Engineer: The target is retinol binding protein 1a: MSPVDMNGYWKMTSNENFDEYMEALDVNVVIRKIASYLILDKEIVQNGDHLYIKTLTTFRNYDMEFDVGKEFEEDLVGVDDRKCMTTVNWEEDKLVCVQKGEKEGRGWTQWVKGDELHVEMRVCGVVCKQVFKRQVFD

The starting binder is a nanobody, numbered sequentially along its chain: EVQLVESGGGLVQPGRSLTLSCAASGSLVEFGAMGWYRQAPGKQRELVAAILGDITFYADSVKGRFTISRDNAKNSIYLQMNSLRPEDTALYYCARMQIIKDKDSYWGQGTQVTVSS

The predicted pose of the binder on its target:
């Protein structure tokens, strides 16, 4: 039983501190410069405690599929080429992700505020804040 | 493993055009950024153009004159060089840039472009 309905297609409206987040992941400076021009959207399909989150970019998509509370191996090939042992849980009305691996404090928190999806990504004390707006088709 | 082979260099007069080609073997470009670098004698190697998915990036010195493109069917990237100038004279390298900053990029052996009257 999920406390929040995150279903939908979401278009990015802001992306704060993304360059510093990528730098903390040791992403190459040329790639970081190019990636700062990416338009990121999210498509979320939520069936109870089973979620599919697709992050859509003009370069490639990053897909996550998981059960809340169930640890899985996350392969971040194409992001920073690391593997993490990842667990996603509800904390009140927020979806909280911990990505255990080489980098400390890695994870994210995701929540809905009105028609906005908020994502806070964290690594090594760096915080990136993204906001998306739910799309209504026709 | 990725192997890169450049071609298309040569001697041309100022104002003319050349097309450089880079054929890649191994991994496709969608897993990283591809680019063209150049190095003139006695100077540091510099990025000329890069492509990541549909996004392109150009050095200020070549913007508007050079165009990078990709042909996934041929596993190749190209550099169209128009309105060539003597200062474009250099050894041009194709590169596949690694995502992680501390890993070596894959480089071709280079193709010489010489622009002189």
């Amino acid at each position: 039983m999920s406390p929040v309905d995150m279903n939908g297609y979401w278009k990015m409206t802001s992306n704060e501190n993304f360059d510093e987040y990528m730098e903390a992941l040791d992403v190459n400076v040329v790639i970081r410069k190019i990636a700062s021009y990416l338009i990121l959207d999210k498509e979320i399909v939520q069936n109870g405690d089973h979620l599919y989150i697709k992050t859509l970019t003009t370069f490639r998509n990053y897909d996550m599929e998981f059960d809340v509370g169930k640890e899985f191996e996350e392969d971040l090939v194409g992001v920073d080429d690391r593997k993490c042992m990842t667990t996603v849980n509800w904390e009140e009305d927020k979806l909280v992700c911990v990505q255990k691996g080489e980098k400390e404090g890695r994870g994210w928190t995701q929540w809905v505020k009105g028609d906005e999806l908020h994502v806070e990504m964290r690594v090594c004390g760096v915080v990136c804040k993204q906001v998306f707006k739910r799309q209504v088709f026709d | 493993e990725v192997q890169l082979v450049e071609s298309g260099g040569g001697l041309v007069q100022p104002g003319r055009s050349l097309t450089l080609s880079c054929a890649a073997s191994g991994s496709l470009v969608e897993f990283g950024a591809m680019g063209w670098y150049r190095q003139a004698p006695g100077k540091q190697r510099e990025l000329v153009a890069a492509i990541l998915g549909d996004i392109t990036f150009y050095a200020d010195s070549v913007k508007g004159r050079f165009t990078i493109s990709r042909d996934n069917a041929k596993n190749s990237i190209y550099l169209q060089m128009n309105s060539l100038r003597p200062e474009d004279t250099a050894l041009y390298y194709c590169a596949r840039m690694q995502i992680i900053k501390d890993k070596d990029s894959y480089w071709g052996q280079g193709t010489q472009v010489t622009v002189s009257s």

Analyst: The structures and binding outcomes here are all predictions, with no experimental measurements behind them.

Engineer: The binder's Met97, in CDR3, rests against target Val30. Is the M97I mutant an upgrade or a downgrade for binding?

Analyst: A predicted upgrade, and it becomes the parent sequence. Ile97 keeps Val30 and also reaches target Ile31, so its branched side chain probably fits this hydrophobic helix surface better.

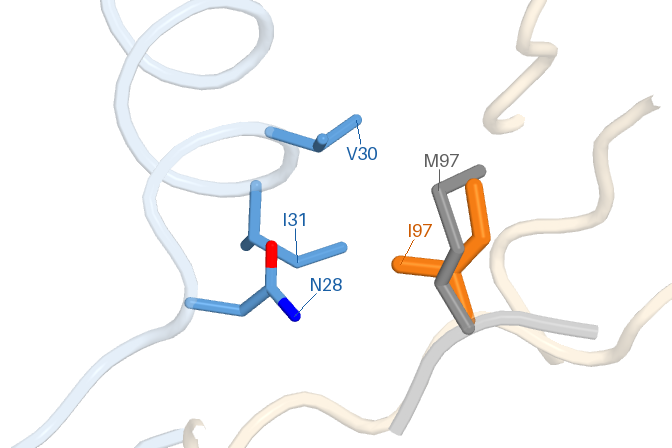
M97I near target Asn28, Val30 and Ile31, with the old side chain gray, the new one orange and target residues blue. These views use one predicted model apiece and draw its polar contacts as dashes; the text goes by what most predictions agree on, which may be fewer bonds.

Engineer: Gly32 in CDR1 grazes target Phe59. How does G32I alter recognition?

Analyst: Predicted recognition is about the same, so the parent sequence stays. Ile32 finds no steady partner on the target.

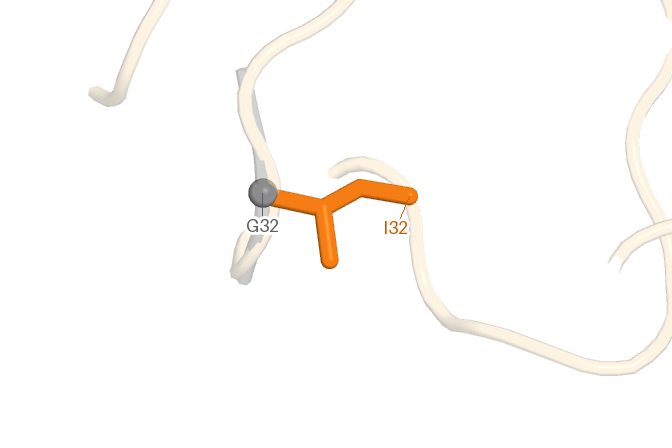
G32I, with no target residue close enough to draw.

Engineer: Ala50 in CDR2 lightly touches target Val30 and Ile34. Could A50I weaken the interaction?

Analyst: Yes, it is predicted to, so Ala50 stays. Ile50 presses against both residues, but the binder's framework Leu47 loses its contact with Val30. The added bulk may disturb its neighbour's fit.

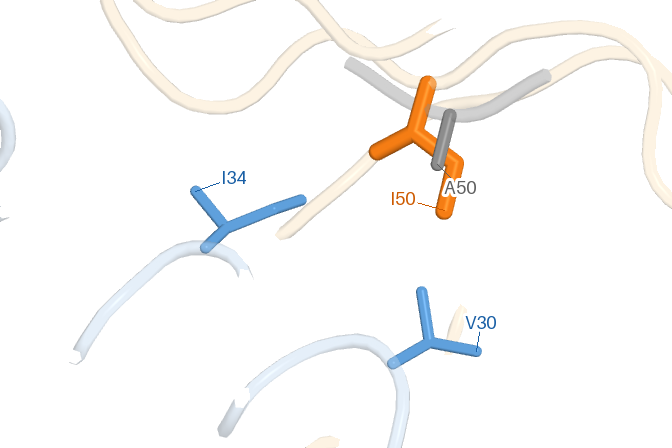
A50I beside target Val30 and Ile34.

Engineer: Ile100 in CDR3 lies against target Asp26 and Asp80. Would the I100R mutant lose grip?

Analyst: No, its predicted grip tightens greatly, making it the parent sequence. Arg100 hydrogen-bonds to the backbone of Asp80 and lies against that residue and target Arg82. A long hydrogen-bond donor probably suits this polar patch better than a hydrophobic group, despite Arg82's nearby positive charge.

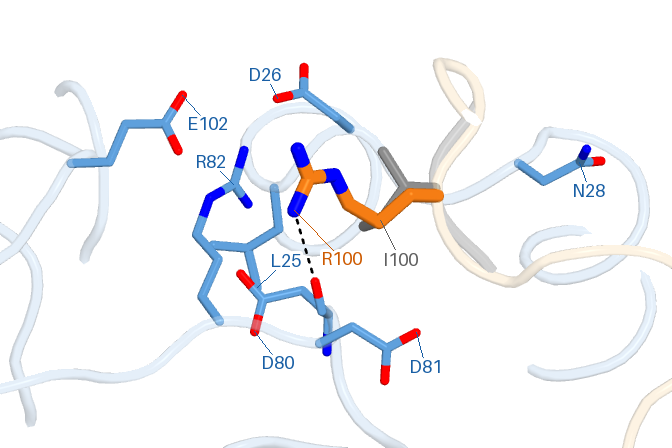
I100R among target residues including Asp26, Asp80 and Arg82.

Engineer: Phe31 in CDR1 now only skims target Phe59 and Arg60. Is F31M tolerated without loss of affinity?

Analyst: Yes, predicted affinity is similar, though the change is not kept. Met31 has no steady target contact, which suggests the ring contributes little.

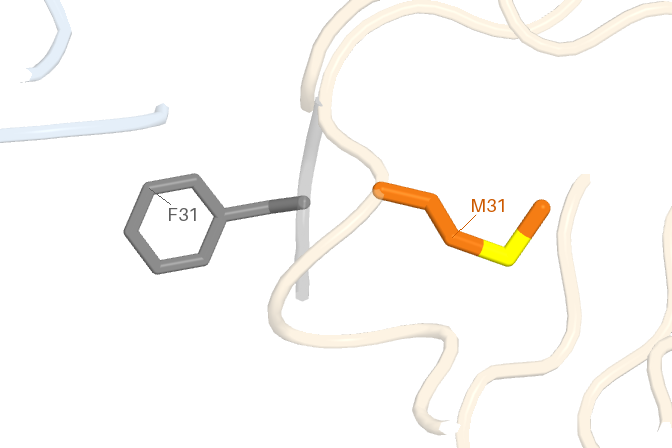
F31M, with the old binder laid onto the new pose and no target residue close enough to draw.

Engineer: Gly53 in CDR2 brushes target Phe59. If we make G53Y, do we lose affinity?

Analyst: No, computed affinity holds about level, and Gly53 stays. Tyr53 settles against Phe59, but the added aromatic contact brings no evident benefit.

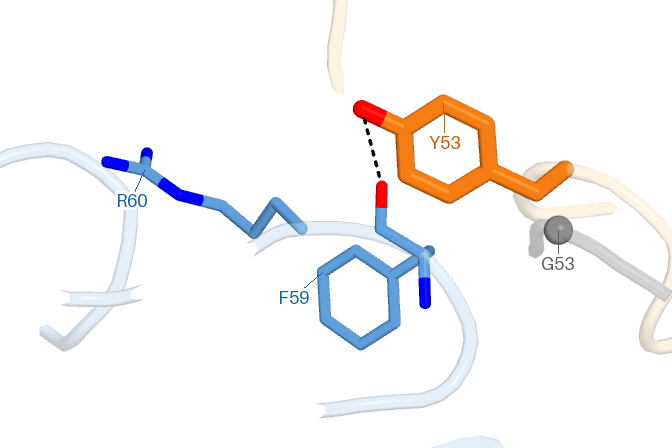
G53Y beside target Phe59 and Arg60.

Engineer: Phe57 in CDR2 leans on target Lys33. Is F57Y an upgrade or a downgrade?

Analyst: Neither; it is a predicted sideways move and is not kept. Tyr57 retains the contact and adds a hydrogen bond to Lys33, which may merely replace bonds to water.

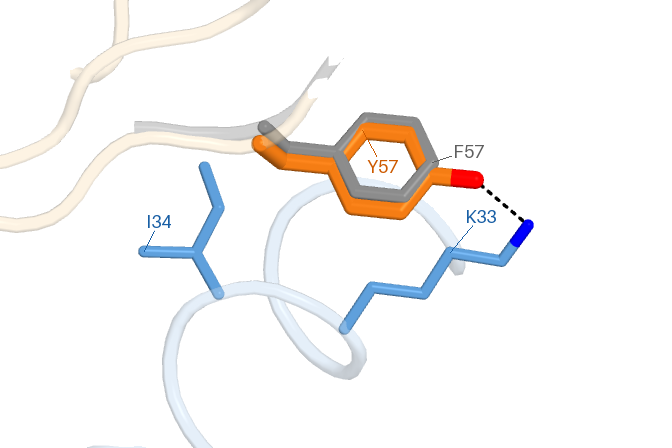
F57Y beside target Lys33 and Ile34.

Engineer: Back at binder Phe31, with its faint contact to target Phe59 and Arg60, how does F31L alter recognition?

Analyst: Modelled recognition is essentially unchanged, so Phe31 stays. Leu31 sits more firmly against both, and binder Ile97 gains contact with target Asn28. These contacts do not explain the lack of improvement.

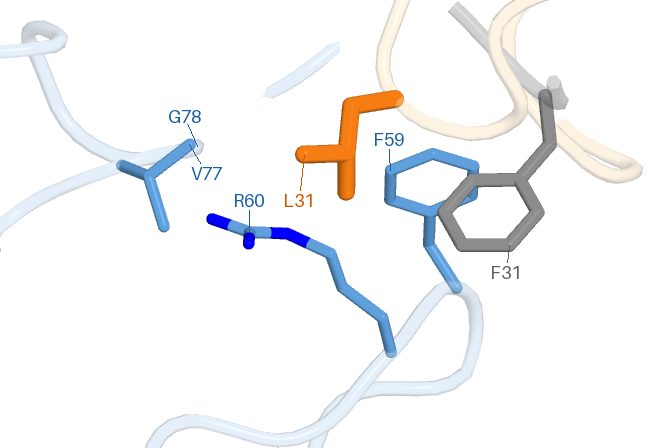
F31L near target Phe59, Arg60, Val77 and Gly78, with the old binder laid onto the new pose.

Engineer: Glu30 in CDR1 has no lasting target contact. Could E30D weaken the interaction?

Analyst: Unlikely; it is expected to stay similar, and Glu30 remains. Asp30 forms a salt bridge with target Arg60, but the cost of stripping water from both charges may cancel the attraction.

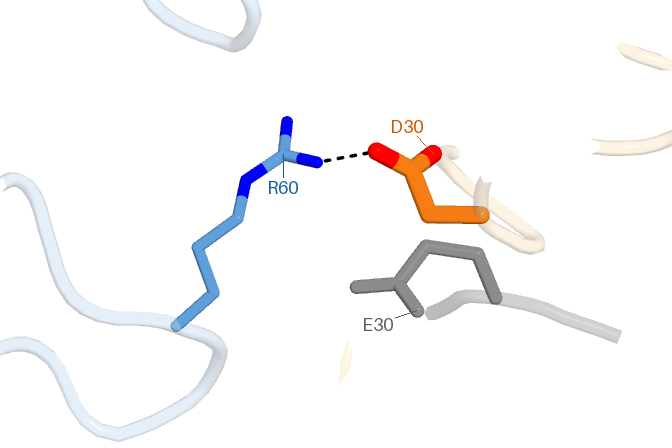
E30D beside target Arg60.

Engineer: Binder Phe57 still rests on target Lys33. Would the F57I mutant lose grip?

Analyst: No, its modelled grip tightens, and it becomes the parent sequence. Ile57 contacts target Ile34 and Tyr37 as well as Lys33. A branched aliphatic side chain seems to fit this helix face better than either aromatic ring.

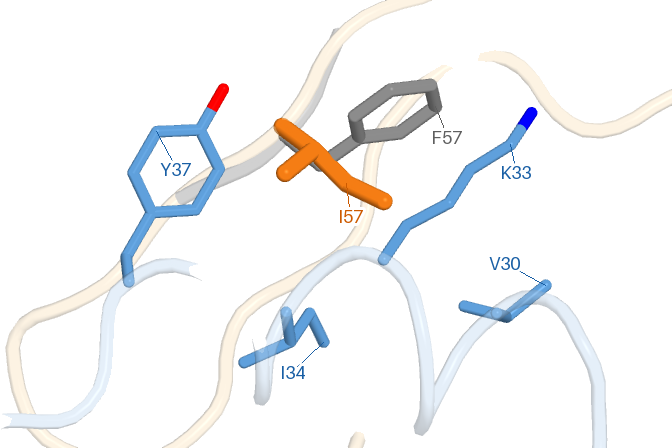
F57I near target Val30, Lys33, Ile34 and Tyr37.

Engineer: Ala33 in CDR1 just reaches target Ile31. Is A33V tolerated without loss of affinity?

Analyst: Yes, with predicted affinity about the same, so Ala33 stays. Val33 nestles against target Ile31 and Ile34, suggesting there is room for a little more bulk but no need for it.

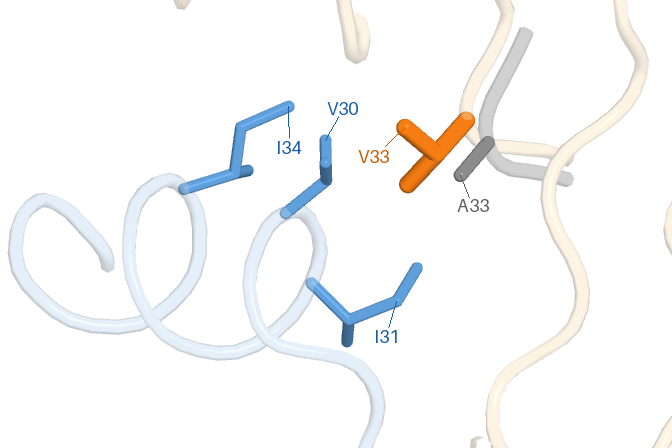
A33V near target Val30, Ile31 and Ile34.

Engineer: Ser105 in CDR3 has no regular partner on the target. If we make S105N, do we lose affinity?

Analyst: No, predicted affinity holds, and the parent sequence stands. Asn105 only grazes target Asn28, probably too lightly to matter.

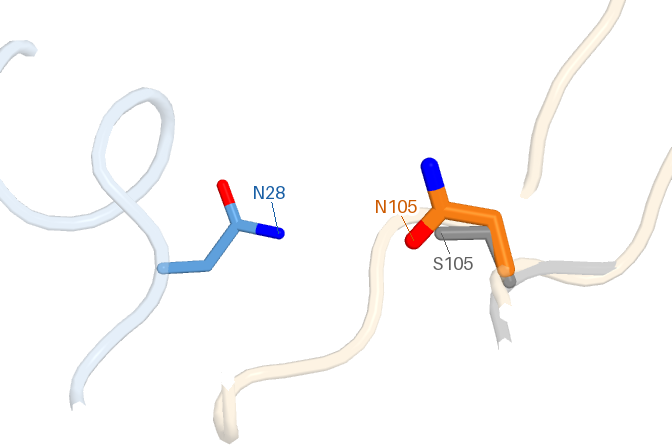
S105N beside target Asn28.

Engineer: Binder Arg100 hydrogen-bonds to target Asp80's backbone and lies against Asp80 and Arg82. Is R100G an upgrade or a downgrade?

Analyst: A predicted downgrade, so Arg100 stays. Gly100 only brushes target Asp26 and Asn28. Binder Lys101 gains a salt bridge with Asp26, apparently too little to replace arginine's hold around Asp80.

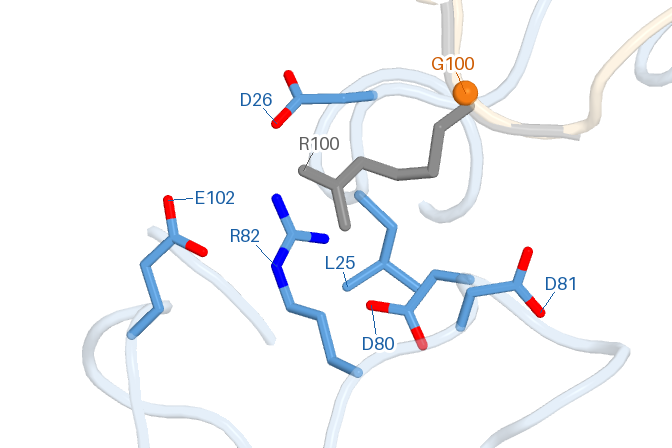
R100G among target residues including Asp26, Asp80 and Arg82.

Engineer: Binder Gly32 now has no steady target contact. How does G32H alter recognition?

Analyst: Predicted recognition hardly moves, and Gly32 stays. Like isoleucine, histidine finds no partner, so this position probably lies outside the binding surface.

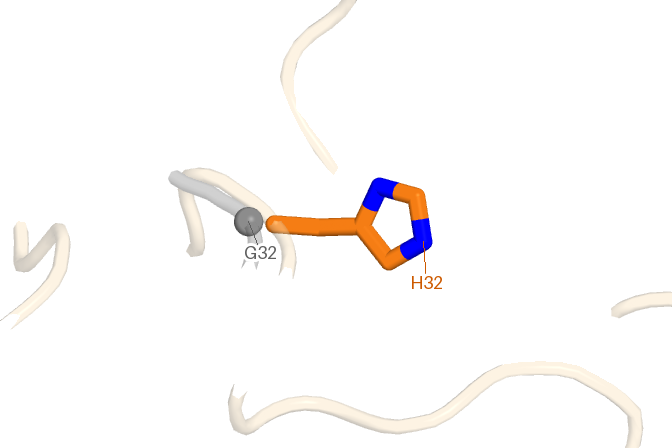
G32H, with no target residue close enough to draw.

Engineer: Ile51 in CDR2 makes glancing contact with target Ile34. Could I51V weaken the interaction?

Analyst: Unlikely; computed binding is similar, and Ile51 remains. Val51 touches Ile34 just as lightly, so the missing carbon probably does little at the interface.

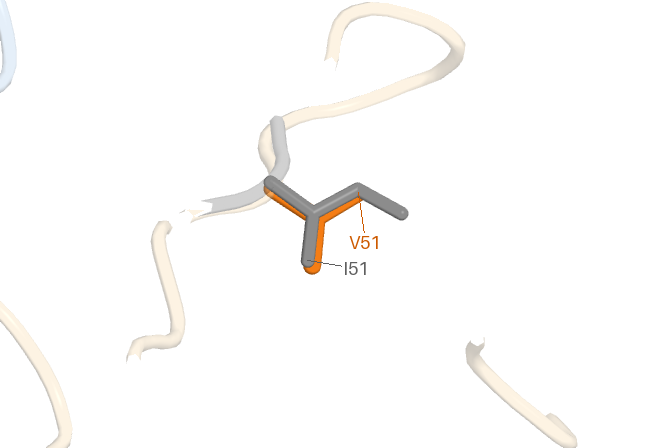
I51V, with no target residue close enough to draw.

Engineer: Binder Gly53 still brushes target Phe59. With Ile57 now in the parent sequence, would a G53Y mutant lose grip?

Analyst: No, its predicted grip is again about the same, and the change is left out. Tyr53 meets Phe59 as before, so that contact seems dispensable in both backgrounds.

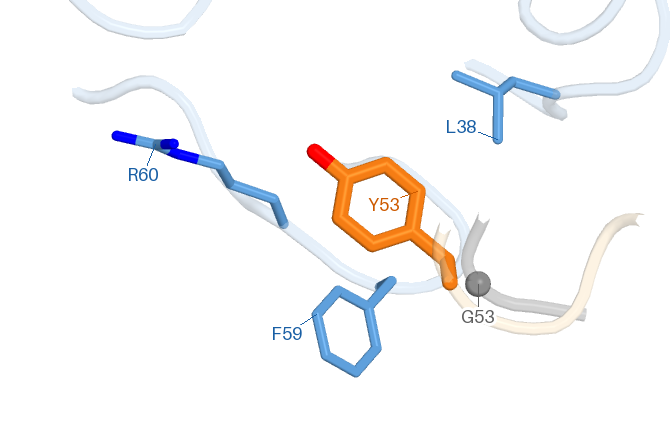
G53Y near target Leu38, Phe59 and Arg60.

Engineer: Binder Ile57 sits against target Lys33, Ile34 and Tyr37. Is I57V tolerated without loss of affinity?

Analyst: Yes, expected affinity is much the same, though Ile57 stays. Val57 keeps the same partners, suggesting that branching close to the backbone matters more here than length.

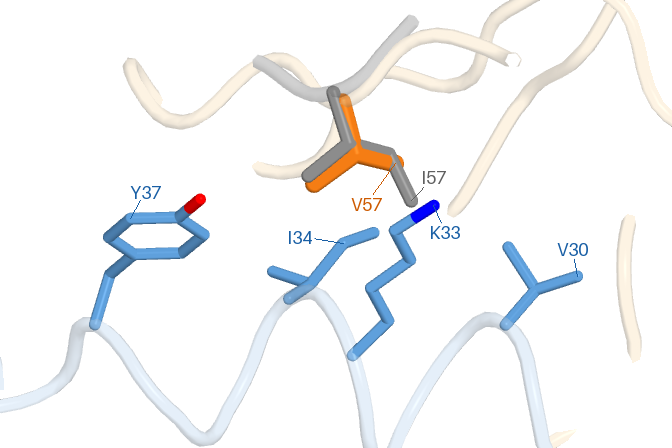
I57V near target Val30, Lys33, Ile34 and Tyr37.

Engineer: Which design comes out best overall?

Analyst: The one carrying M97I, I100R and F57I, which has a confidently modelled interface and is predicted to bind far better than the start: EVQLVESGGGLVQPGRSLTLSCAASGSLVEFGAMGWYRQAPGKQRELVAAILGDITIYADSVKGRFTISRDNAKNSIYLQMNSLRPEDTALYYCARIQIRKDKDSYWGQGTQVTVSS

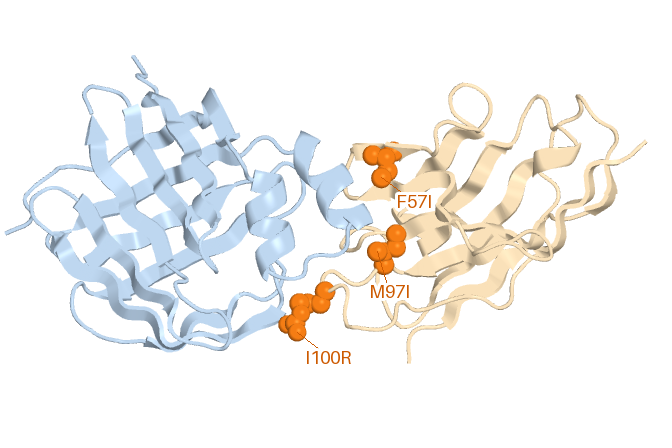
The final complex, with the target pale blue, the binder pale orange and side chains that differ from the start as orange spheres.

Engineer: What does this target want from a binder?

Analyst: The predictions favor aliphatic side chains against its helical surface. Binder Ile97 covers target Val30 and Ile31, while isoleucine or valine at binder position 57 meets target Lys33, Ile34 and Tyr37. The binder's Leu47, Leu52 and Ile55, never varied here, add packing across target Val30, Ile34, Tyr37, Leu38 and Phe59.

At the polar loops, they favor arginine at binder position 100, reaching target Asp80's backbone. On either side, binder Ile99 and Lys101 form backbone-to-backbone hydrogen bonds with target Asn28 and Asp26, respectively.

They disfavor isoleucine's bulk at binder position 50, and either isoleucine or glycine at 100. Extra contacts from binder positions 30, 31, 33 and 53 leave predicted binding about level, so a new contact alone is no reason to keep a change.